# Side-chain replacements in a nanobody designed against a GFA family protein

The target, a GFA family protein from Acuticoccus, poses a mixed chemical problem. Its site places tryptophan, methionine, proline and isoleucine among arginines, a glutamate and exposed loop backbone. A binder must cover the nonpolar groups while providing partners for the polar groups it shields from water.

Target sequence, possibly a single domain: MKSLTGECPCGSLSFGASGPAVWTVFCHCTECRDWSGSPLSLWVGFPSESVVFGGWILWRPGKSIDVMRGFCGKCGAAVIYRDRSMLQEETYVNGLLVHEPDRVKPAGHAFWRERISYIACSDDLPRWEGYSRARRLRLVES

Starting nanobody (VHH), 114 residues: QVQLVESGGGLVQVGGSLRLSCVVSGSDFSYDLIGWYRQAPGKRREMVADIDHDGIARYAGSVKGRFTISRDNAKKTSYLQMNNVKPEDTGVYYCRLDGNRIYWGQGTQVTVSS

The two are predicted to dock like this:
Amino acid sequence: MKSLTGECPCGSLSFGASGPAVWTVFCHCTECRDWSGSPLSLWVGFPSESVVFGGWILWRPGKSIDVMRGFCGKCGAAVIYRDRSMLQEETYVNGLLVHEPDRVKPAGHAFWRERISYIACSDDLPRWEGYSRARRLRLVES
Amino acid sequence: QVQLVESGGGLVQVGGSLRLSCVVSGSDFSYDLIGWYRQAPGKRREMVADIDHDGIARYAGSVKGRFTISRDNAKKTSYLQMNNVKPEDTGVYYCRLDGNRIYWGQGTQVTVSS
Repeated sequence: MKSLTGECPCGSLSFGASGPAVWTVFCHCTECRDWSGSPLSLWVGFPSESVVFGGWILWRPGKSIDVMRGFCGKCGAAVIYRDRSMLQEETYVNGLLVHEPDRVKPAGHAFWRERISYIACSDDLPRWEGYSRARRLRLVES
Repeated sequence: QVQLVESGGGLVQVGGSLRLSCVVSGSDFSYDLIGWYRQAPGKRREMVADIDHDGIARYAGSVKGRFTISRDNAKKTSYLQMNNVKPEDTGVYYCRLDGNRIYWGQGTQVTVSS
């Protein structure tokens, strides 16, 4: 059963994921900001075999050799983050591009120490200093 | 239907060289990321190298400086040049294509003899 679908702004790159997300997270890391031009990203993660794409994907290597990033080849929207570091590979889609994006339920804030300080987040979700889900997530202590 | 076929594996002596090829059919290839992975007996498949459509290559630390990945978009082929091979390079080498889906080849055996 499909858990969500979505597409880039121009409609050329589409995605569909079957089964539940393994993790949904706000990412404050510098690399996500650099590639998106946004203060943070919202990623919804699935086992990679659970996600199917339609259209043109422009794949770019991330800074880590475990990371690949996918963009719409036509409009350039940042759509995909793929993490190969885990025993089971994970593929994340841009949660703001899912159909009915308000249904996305983030679990917390990754790479909180890298956040843009003038962007306030008033939710009570966990703030993690850490790494990708595969490596280590650590709560940020006050 | 996308298919990936590896070739060029075999027996090679320590310090020697070997060149692997991966031919892709059924895909545009031009915008896809293509890479090489390997699996030793009893171990997980690990990334060796990948190369994007612009020719930007990345390497696992264990092979950096010894292996070179390249691609020929006209022939829809990726090459892995393996130089100065070591016993720990022994394993089945797979090519992988990241397009609309993840595609894997059947693998080609590389055996490094001392």

All structures and binding outcomes here are predictions from modelled interfaces, not measurements. Residues are numbered sequentially along each chain, without an antibody numbering scheme. Each mutant is made from and compared with the reference, the best design so far, which is initially the starting nanobody.

## 1. Binder positions 54 and 59

As a result of changing aspartate 54 to glycine and tyrosine 59 to phenylalanine, both in CDR2, predicted affinity is neither appreciably gained nor lost. Asp54 forms a salt bridge with target Arg60, whereas glycine makes no persistent contact. Either ring at position 59 only grazes target Ile65. A backbone hydrogen bond between binder Asn100 and target Phe53 also disappears.

The salt bridge seems dispensable here, perhaps because binder Asp52 also pairs with that arginine. Neither replacement is kept.

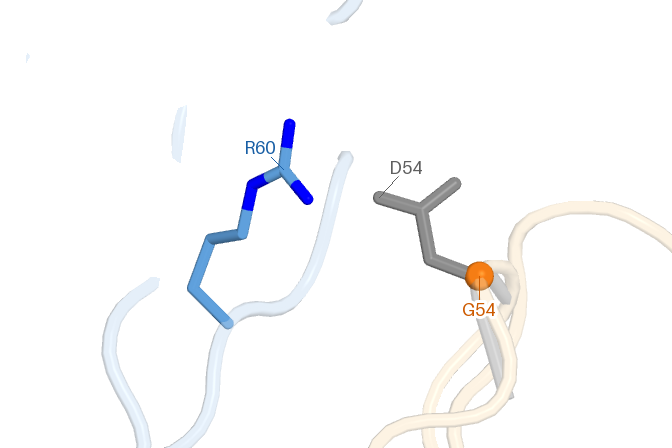
Aspartate 54 to glycine beside target Arg60, with the old side chain in gray, the new one in orange and target residues in blue. Each close-up shows one of several predicted models, with close polar atoms joined by dashes; some don't hold up in repeat predictions, and the text doesn't count them.

## 2. Binder position 32

Modelled affinity after changing aspartate 32 to valine stands about level with that of the reference. Both side chains at this CDR1 position have only marginal contact with target Trp59, so the added hydrophobicity probably finds little to cover. Binder Tyr31 newly rests against target Leu58, without evident benefit. Asp32 stays.

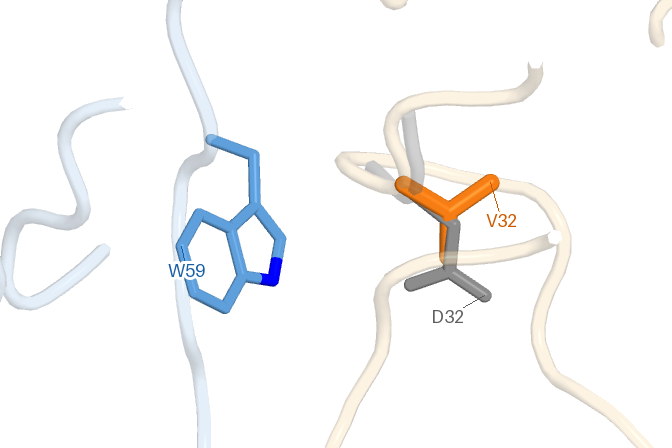
Aspartate 32 to valine, shown with target Trp59.

## 3. Binder position 59

The tyrosine 59 to proline mutant is expected to stay close to the reference in affinity. Proline, like tyrosine and phenylalanine, merely brushes target Ile65. Tolerance of such different residues suggests that this position lies at the edge of the interface. The reference is unchanged.

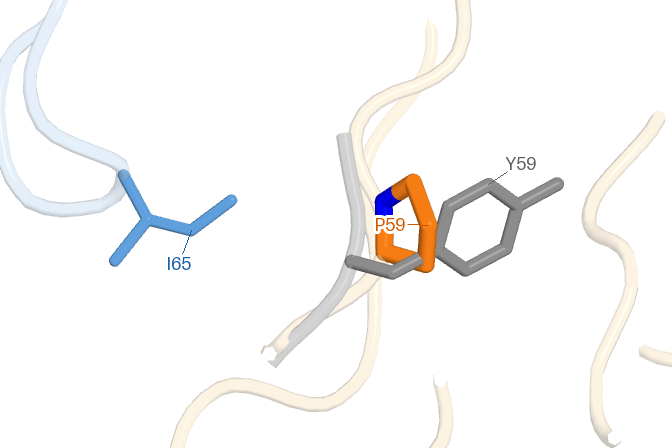
Tyrosine 59 to proline, shown with target Ile65.

## 4. Binder position 99

Applied to the reference, changing glycine 99 to leucine disfavors predicted binding. This CDR3 residue hydrogen-bonds through its backbone to target Trp59 both before and after, so the contacts do not explain the loss. The loop may need a conformation more accessible to glycine, which is retained.

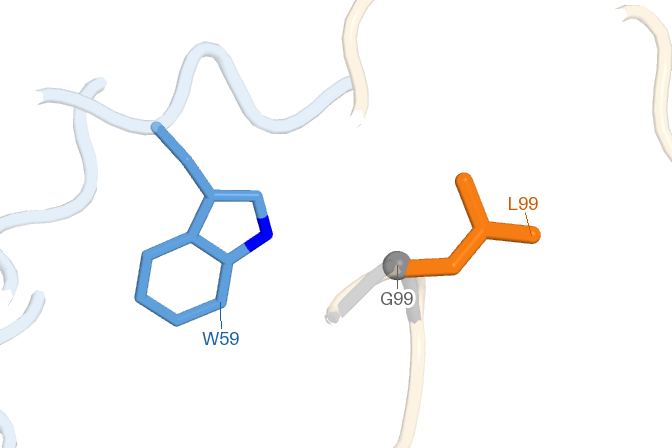
Glycine 99 to leucine, shown with target Trp59.

## 5. Binder positions 58 and 96

Changing arginine 58 to tryptophan and arginine 96 to lysine sharply lowers predicted affinity, and the mutant cannot be placed reliably on the target. In the reference, CDR2 Arg58 lies against target Pro61 and Ile65 and hydrogen-bonds to the backbone of target Gly62, Ser64 and Val67. CDR3 Arg96 forms a salt bridge with target Glu89.

Tryptophan lacks arginine's array of hydrogen-bond donors, while lysine preserves the charge with shorter reach. Either could be responsible, and both arginines stay.

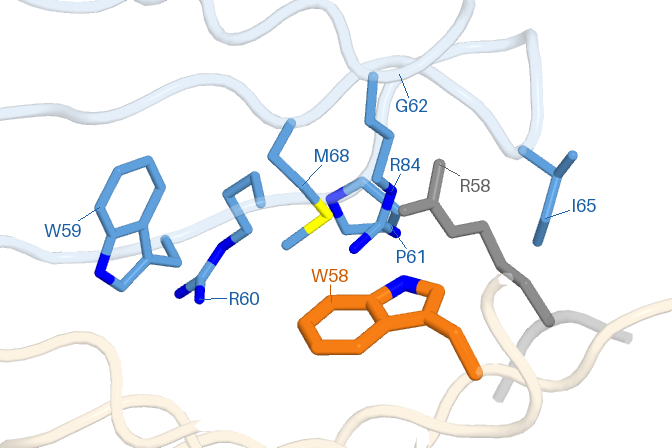
Arginine 58 to tryptophan, with target residues including Pro61, Gly62 and Ile65.

## 6. Binder position 98

Computationally, the binder carrying aspartate 98 to glutamate binds far less favorably than the reference and has no dependable bound arrangement. Asp98, in CDR3, forms a salt bridge with target Arg82, contacts target Trp59 and Met68, and hydrogen-bonds to that tryptophan through its own backbone.

Glutamate has the same charge but an extra methylene, which suggests that the carboxylate must be placed precisely. Asp98 is kept.

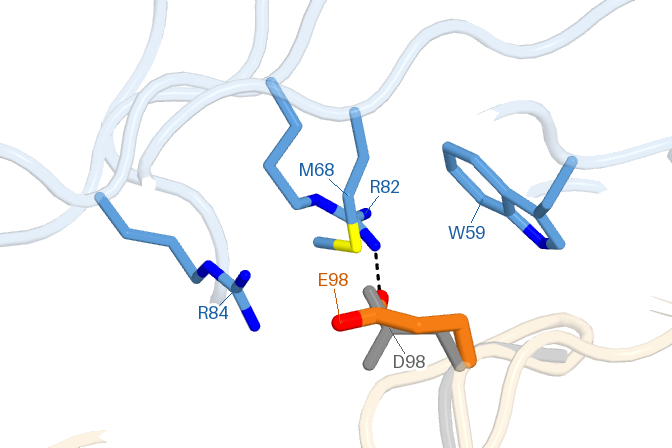
Aspartate 98 to glutamate among target Trp59, Met68, Arg82 and Arg84.

## 7. Binder position 33

As a result of changing leucine 33 to lysine, predicted affinity is gained. Both residues at this CDR1 position lie against target Trp59 and Met68, lysine presumably using its aliphatic stem. The only other change is that binder Asp52 loses contact with target Pro61, so the contacts leave the gain unexplained. This mutant becomes the reference.

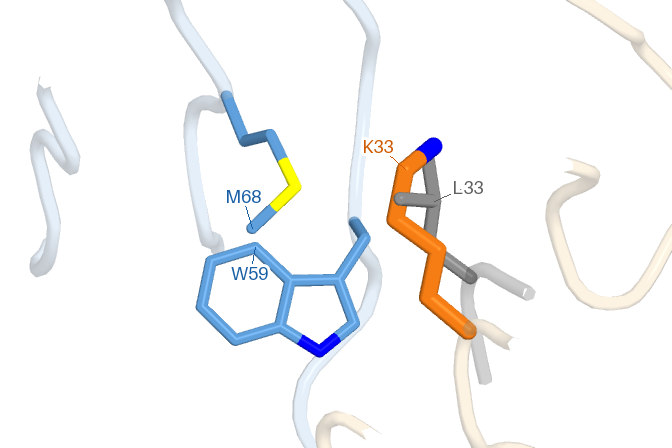
Leucine 33 to lysine against target Trp59 and Met68.

## 8. Binder position 52

Computed affinity after changing aspartate 52 to phenylalanine stands far above that of the reference. The CDR2 aspartate offers a salt bridge to target Arg60, whereas the ring nestles against target Trp59, Arg60, Pro61 and Met68. Binder Lys33 now sits near the like charge of target Arg84.

Covering this largely nonpolar patch is probably worth more than the lost ion pair, especially as binder Asp54 still pairs with the arginine. Phe52 joins Lys33 in the reference.

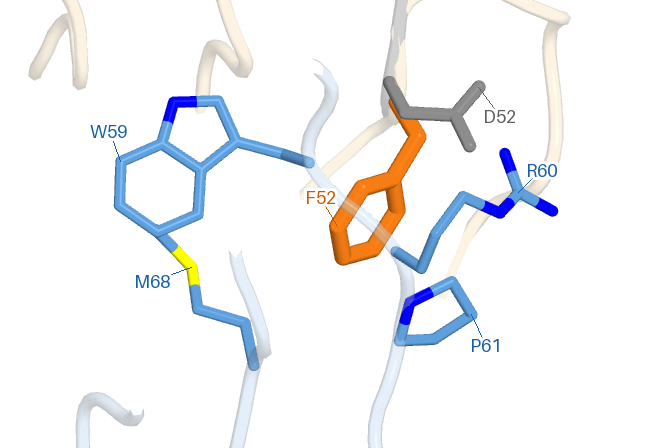
Aspartate 52 to phenylalanine among target Trp59, Arg60, Pro61 and Met68.

## 9. Binder position 102

The isoleucine 102 to proline mutant is predicted to sink far below the reference in affinity. Ile102, in CDR3, rests on target Arg82, which proline scarcely reaches. Binder Arg101 also loses contact with target Val52, while binder Asn100 gains contact with target Phe53.

Proline restricts the backbone and lacks an amide hydrogen, so loop distortion may compound the lost packing. Isoleucine remains.

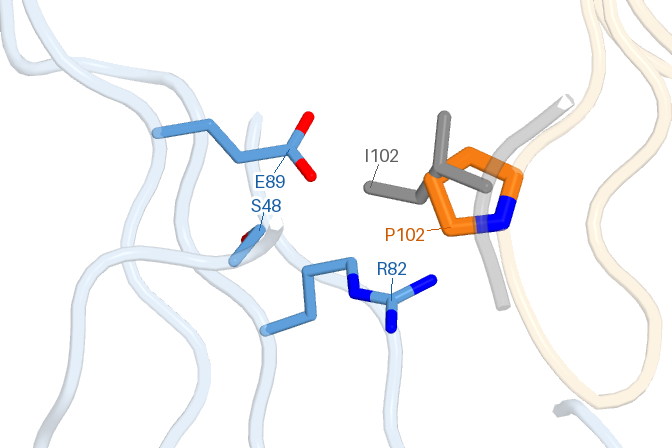
Isoleucine 102 to proline, shown with target Ser48, Arg82 and Glu89.

## 10. Binder position 96

Applied to the reference, changing arginine 96 to tyrosine strongly disfavors modelled binding. The salt bridge with target Glu89 disappears, as does a potentially repulsive approach to target Arg82. Tyrosine instead lies against target Arg84 and hydrogen-bonds to it. That arginine gains a salt bridge with binder Asp98, loses contact with binder Met47 and is no longer near binder Arg58.

The new interactions apparently cannot make up for the lost pairing with the target glutamate. Arg96 is retained.

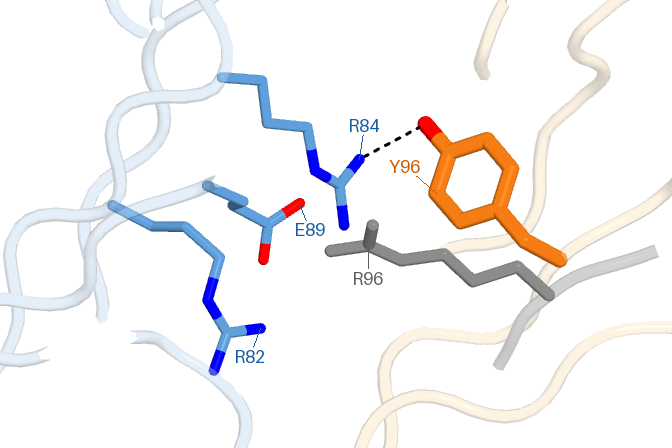
Arginine 96 to tyrosine beside target Arg82, Arg84 and Glu89.

## 11. Binder positions 33 and 56

Changing lysine 33 to leucine and isoleucine 56 to tyrosine raises predicted affinity. The restored leucine keeps the contacts with target Trp59 and Met68 and removes a positive charge near target Arg84. In CDR2, Ile56 only skims target Arg60 and Pro61, whereas tyrosine settles against the proline.

Aromatic rings pair well with proline, and charge relief may also help. However, lysine is the favored residue in mutant 7, before Phe52 is present, and neither replacement is isolated here. Both are carried forward.

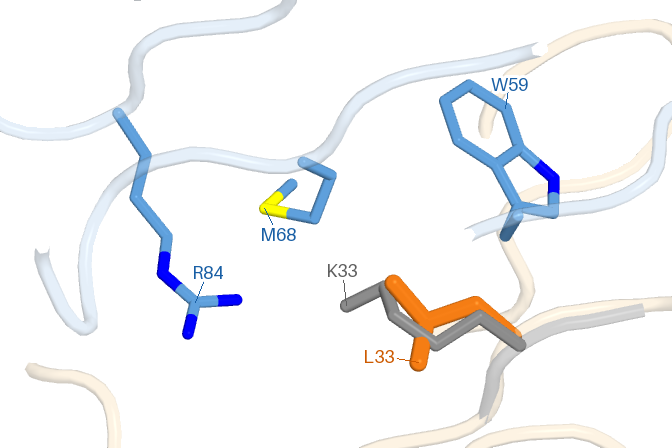
Lysine 33 to leucine, shown with target Trp59, Met68 and Arg84.

## 12. Binder positions 52 and 58

Computationally, the binder carrying phenylalanine 52 to aspartate and arginine 58 to tyrosine binds much less favorably than the reference. Asp52 regains the salt bridge with target Arg60 but gives up the ring's packing. Tyr58 keeps contact with target Pro61, yet loses target Ile65 and the hydrogen bonds to the backbone of target Ser64, Ile65 and Val67. Binder Asp98 also loses its backbone hydrogen bond to target Trp59.

Mutant 8 suggests that the aspartate is costly, but the tyrosine's share is unresolved. Neither is adopted.

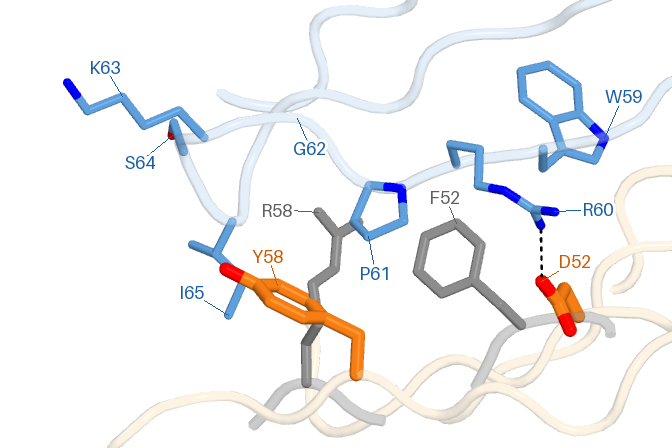
Phenylalanine 52 to aspartate and arginine 58 to tyrosine along target Trp59 to Ile65.

## 13. Binder positions 58 and 96

As a result of changing arginine 58 to isoleucine and arginine 96 to serine, much predicted affinity is lost, and no credible complex emerges. Isoleucine's side chain cannot hydrogen-bond to the target loop, and serine cannot form a salt bridge with target Glu89.

Both arginines lie near positive target residues, but any relief of repulsion seems insufficient to offset these losses. The reference stands.

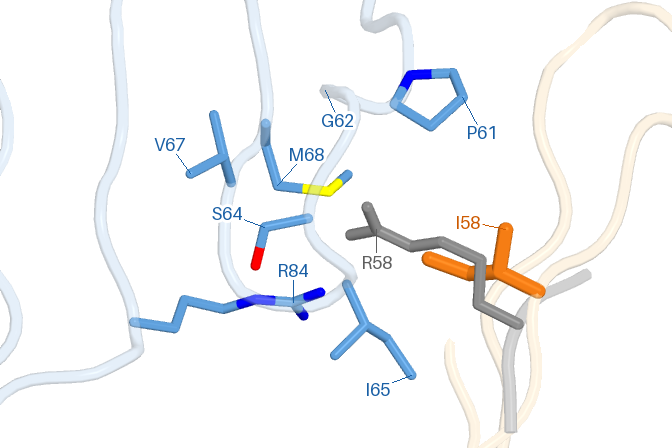
Arginine 58 to isoleucine, with target residues including Pro61, Ser64, Ile65 and Val67.

## 14. Binder position 52

Modelled affinity after changing phenylalanine 52 to leucine stands below that of the reference. Leucine still meets target Trp59 and Pro61 but no longer lies against target Arg60, and binder His53 loses contact with target Leu58.

Hydrophobicity alone thus seems insufficient, and a broad, flat ring probably covers this patch better than either leucine or aspartate. Phe52 stays.

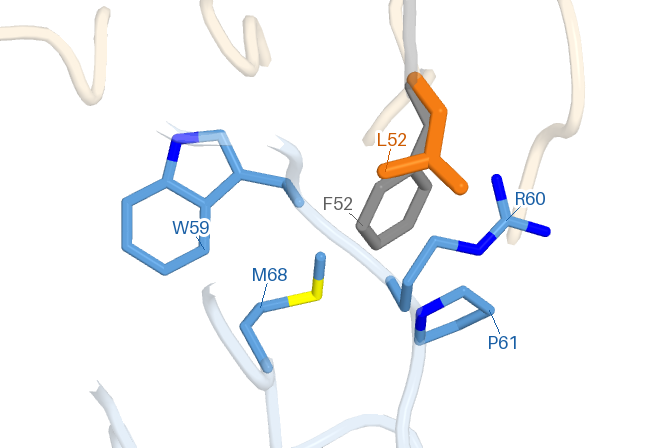
Phenylalanine 52 to leucine among target Trp59, Arg60, Pro61 and Met68.

## 15. Binder position 58

The arginine 58 to phenylalanine mutant is expected to fall far below the reference in affinity. The ring retains contact with target Ile65 but loses target Pro61 and the hydrogen bonds to the loop backbone.

This single replacement shows that losing Arg58 is itself costly in the model. Its combination of a long stem and a hydrogen-bonding tip probably matters, consistent with the tryptophan, tyrosine and isoleucine mutants. Arginine is kept.

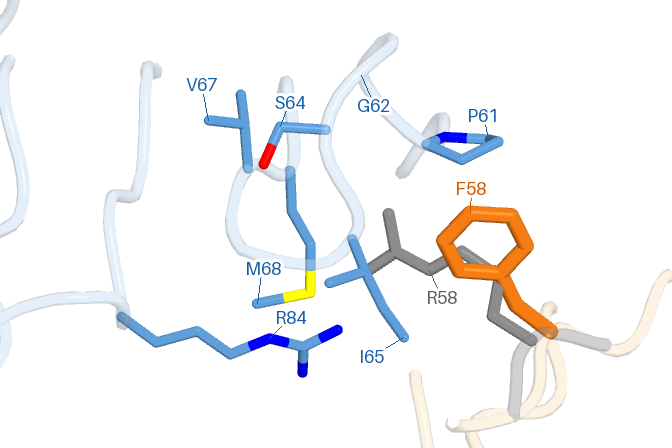
Arginine 58 to phenylalanine, with target residues including Pro61, Ser64, Ile65 and Val67.

## The final design and what the target favors

The best design overall is mutant 11, which has a confidently modelled interface and is predicted to bind far better than the start. Because position 33 returns to leucine, it differs only by aspartate 52 to phenylalanine and isoleucine 56 to tyrosine.

Final sequence: QVQLVESGGGLVQVGGSLRLSCVVSGSDFSYDLIGWYRQAPGKRREMVADIFHDGYARYAGSVKGRFTISRDNAKKTSYLQMNNVKPEDTGVYYCRLDGNRIYWGQGTQVTVSS

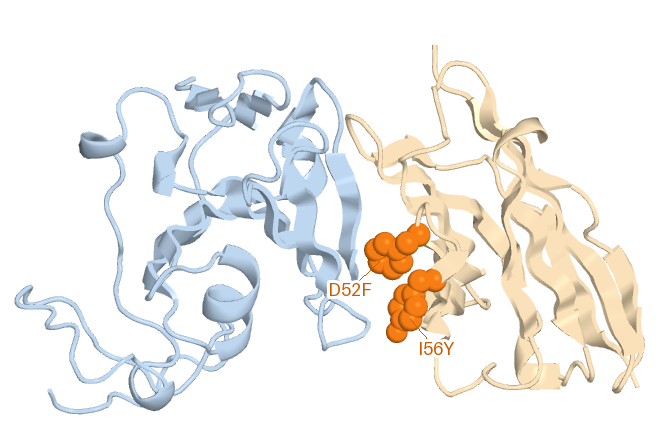
The final complex, with the target in pale blue, the binder in pale orange and side chains that differ from the start as orange spheres.

The predictions favor nonpolar cover for target Trp59, Pro61 and Met68. Phenylalanine at binder position 52 gives the clearest gain, supported by the combination of Leu33 and Tyr56. Binder positions 32 and 59 tolerate the replacements tried.

They also favor precisely placed polar groups: binder Arg58 for the backbone of the target loop around Ile65, binder Arg96 for target Glu89, and the short binder Asp98 for target Arg82, against which binder Ile102 also rests. Binder Tyr37, Met47 and Asp50 surround target Arg84, although their importance is untested.

The changes to avoid, according to these predictions, are aspartate or leucine at binder position 52, removal of either Arg58 or Arg96, lengthening of Asp98, leucine in place of Gly99, and proline at position 102.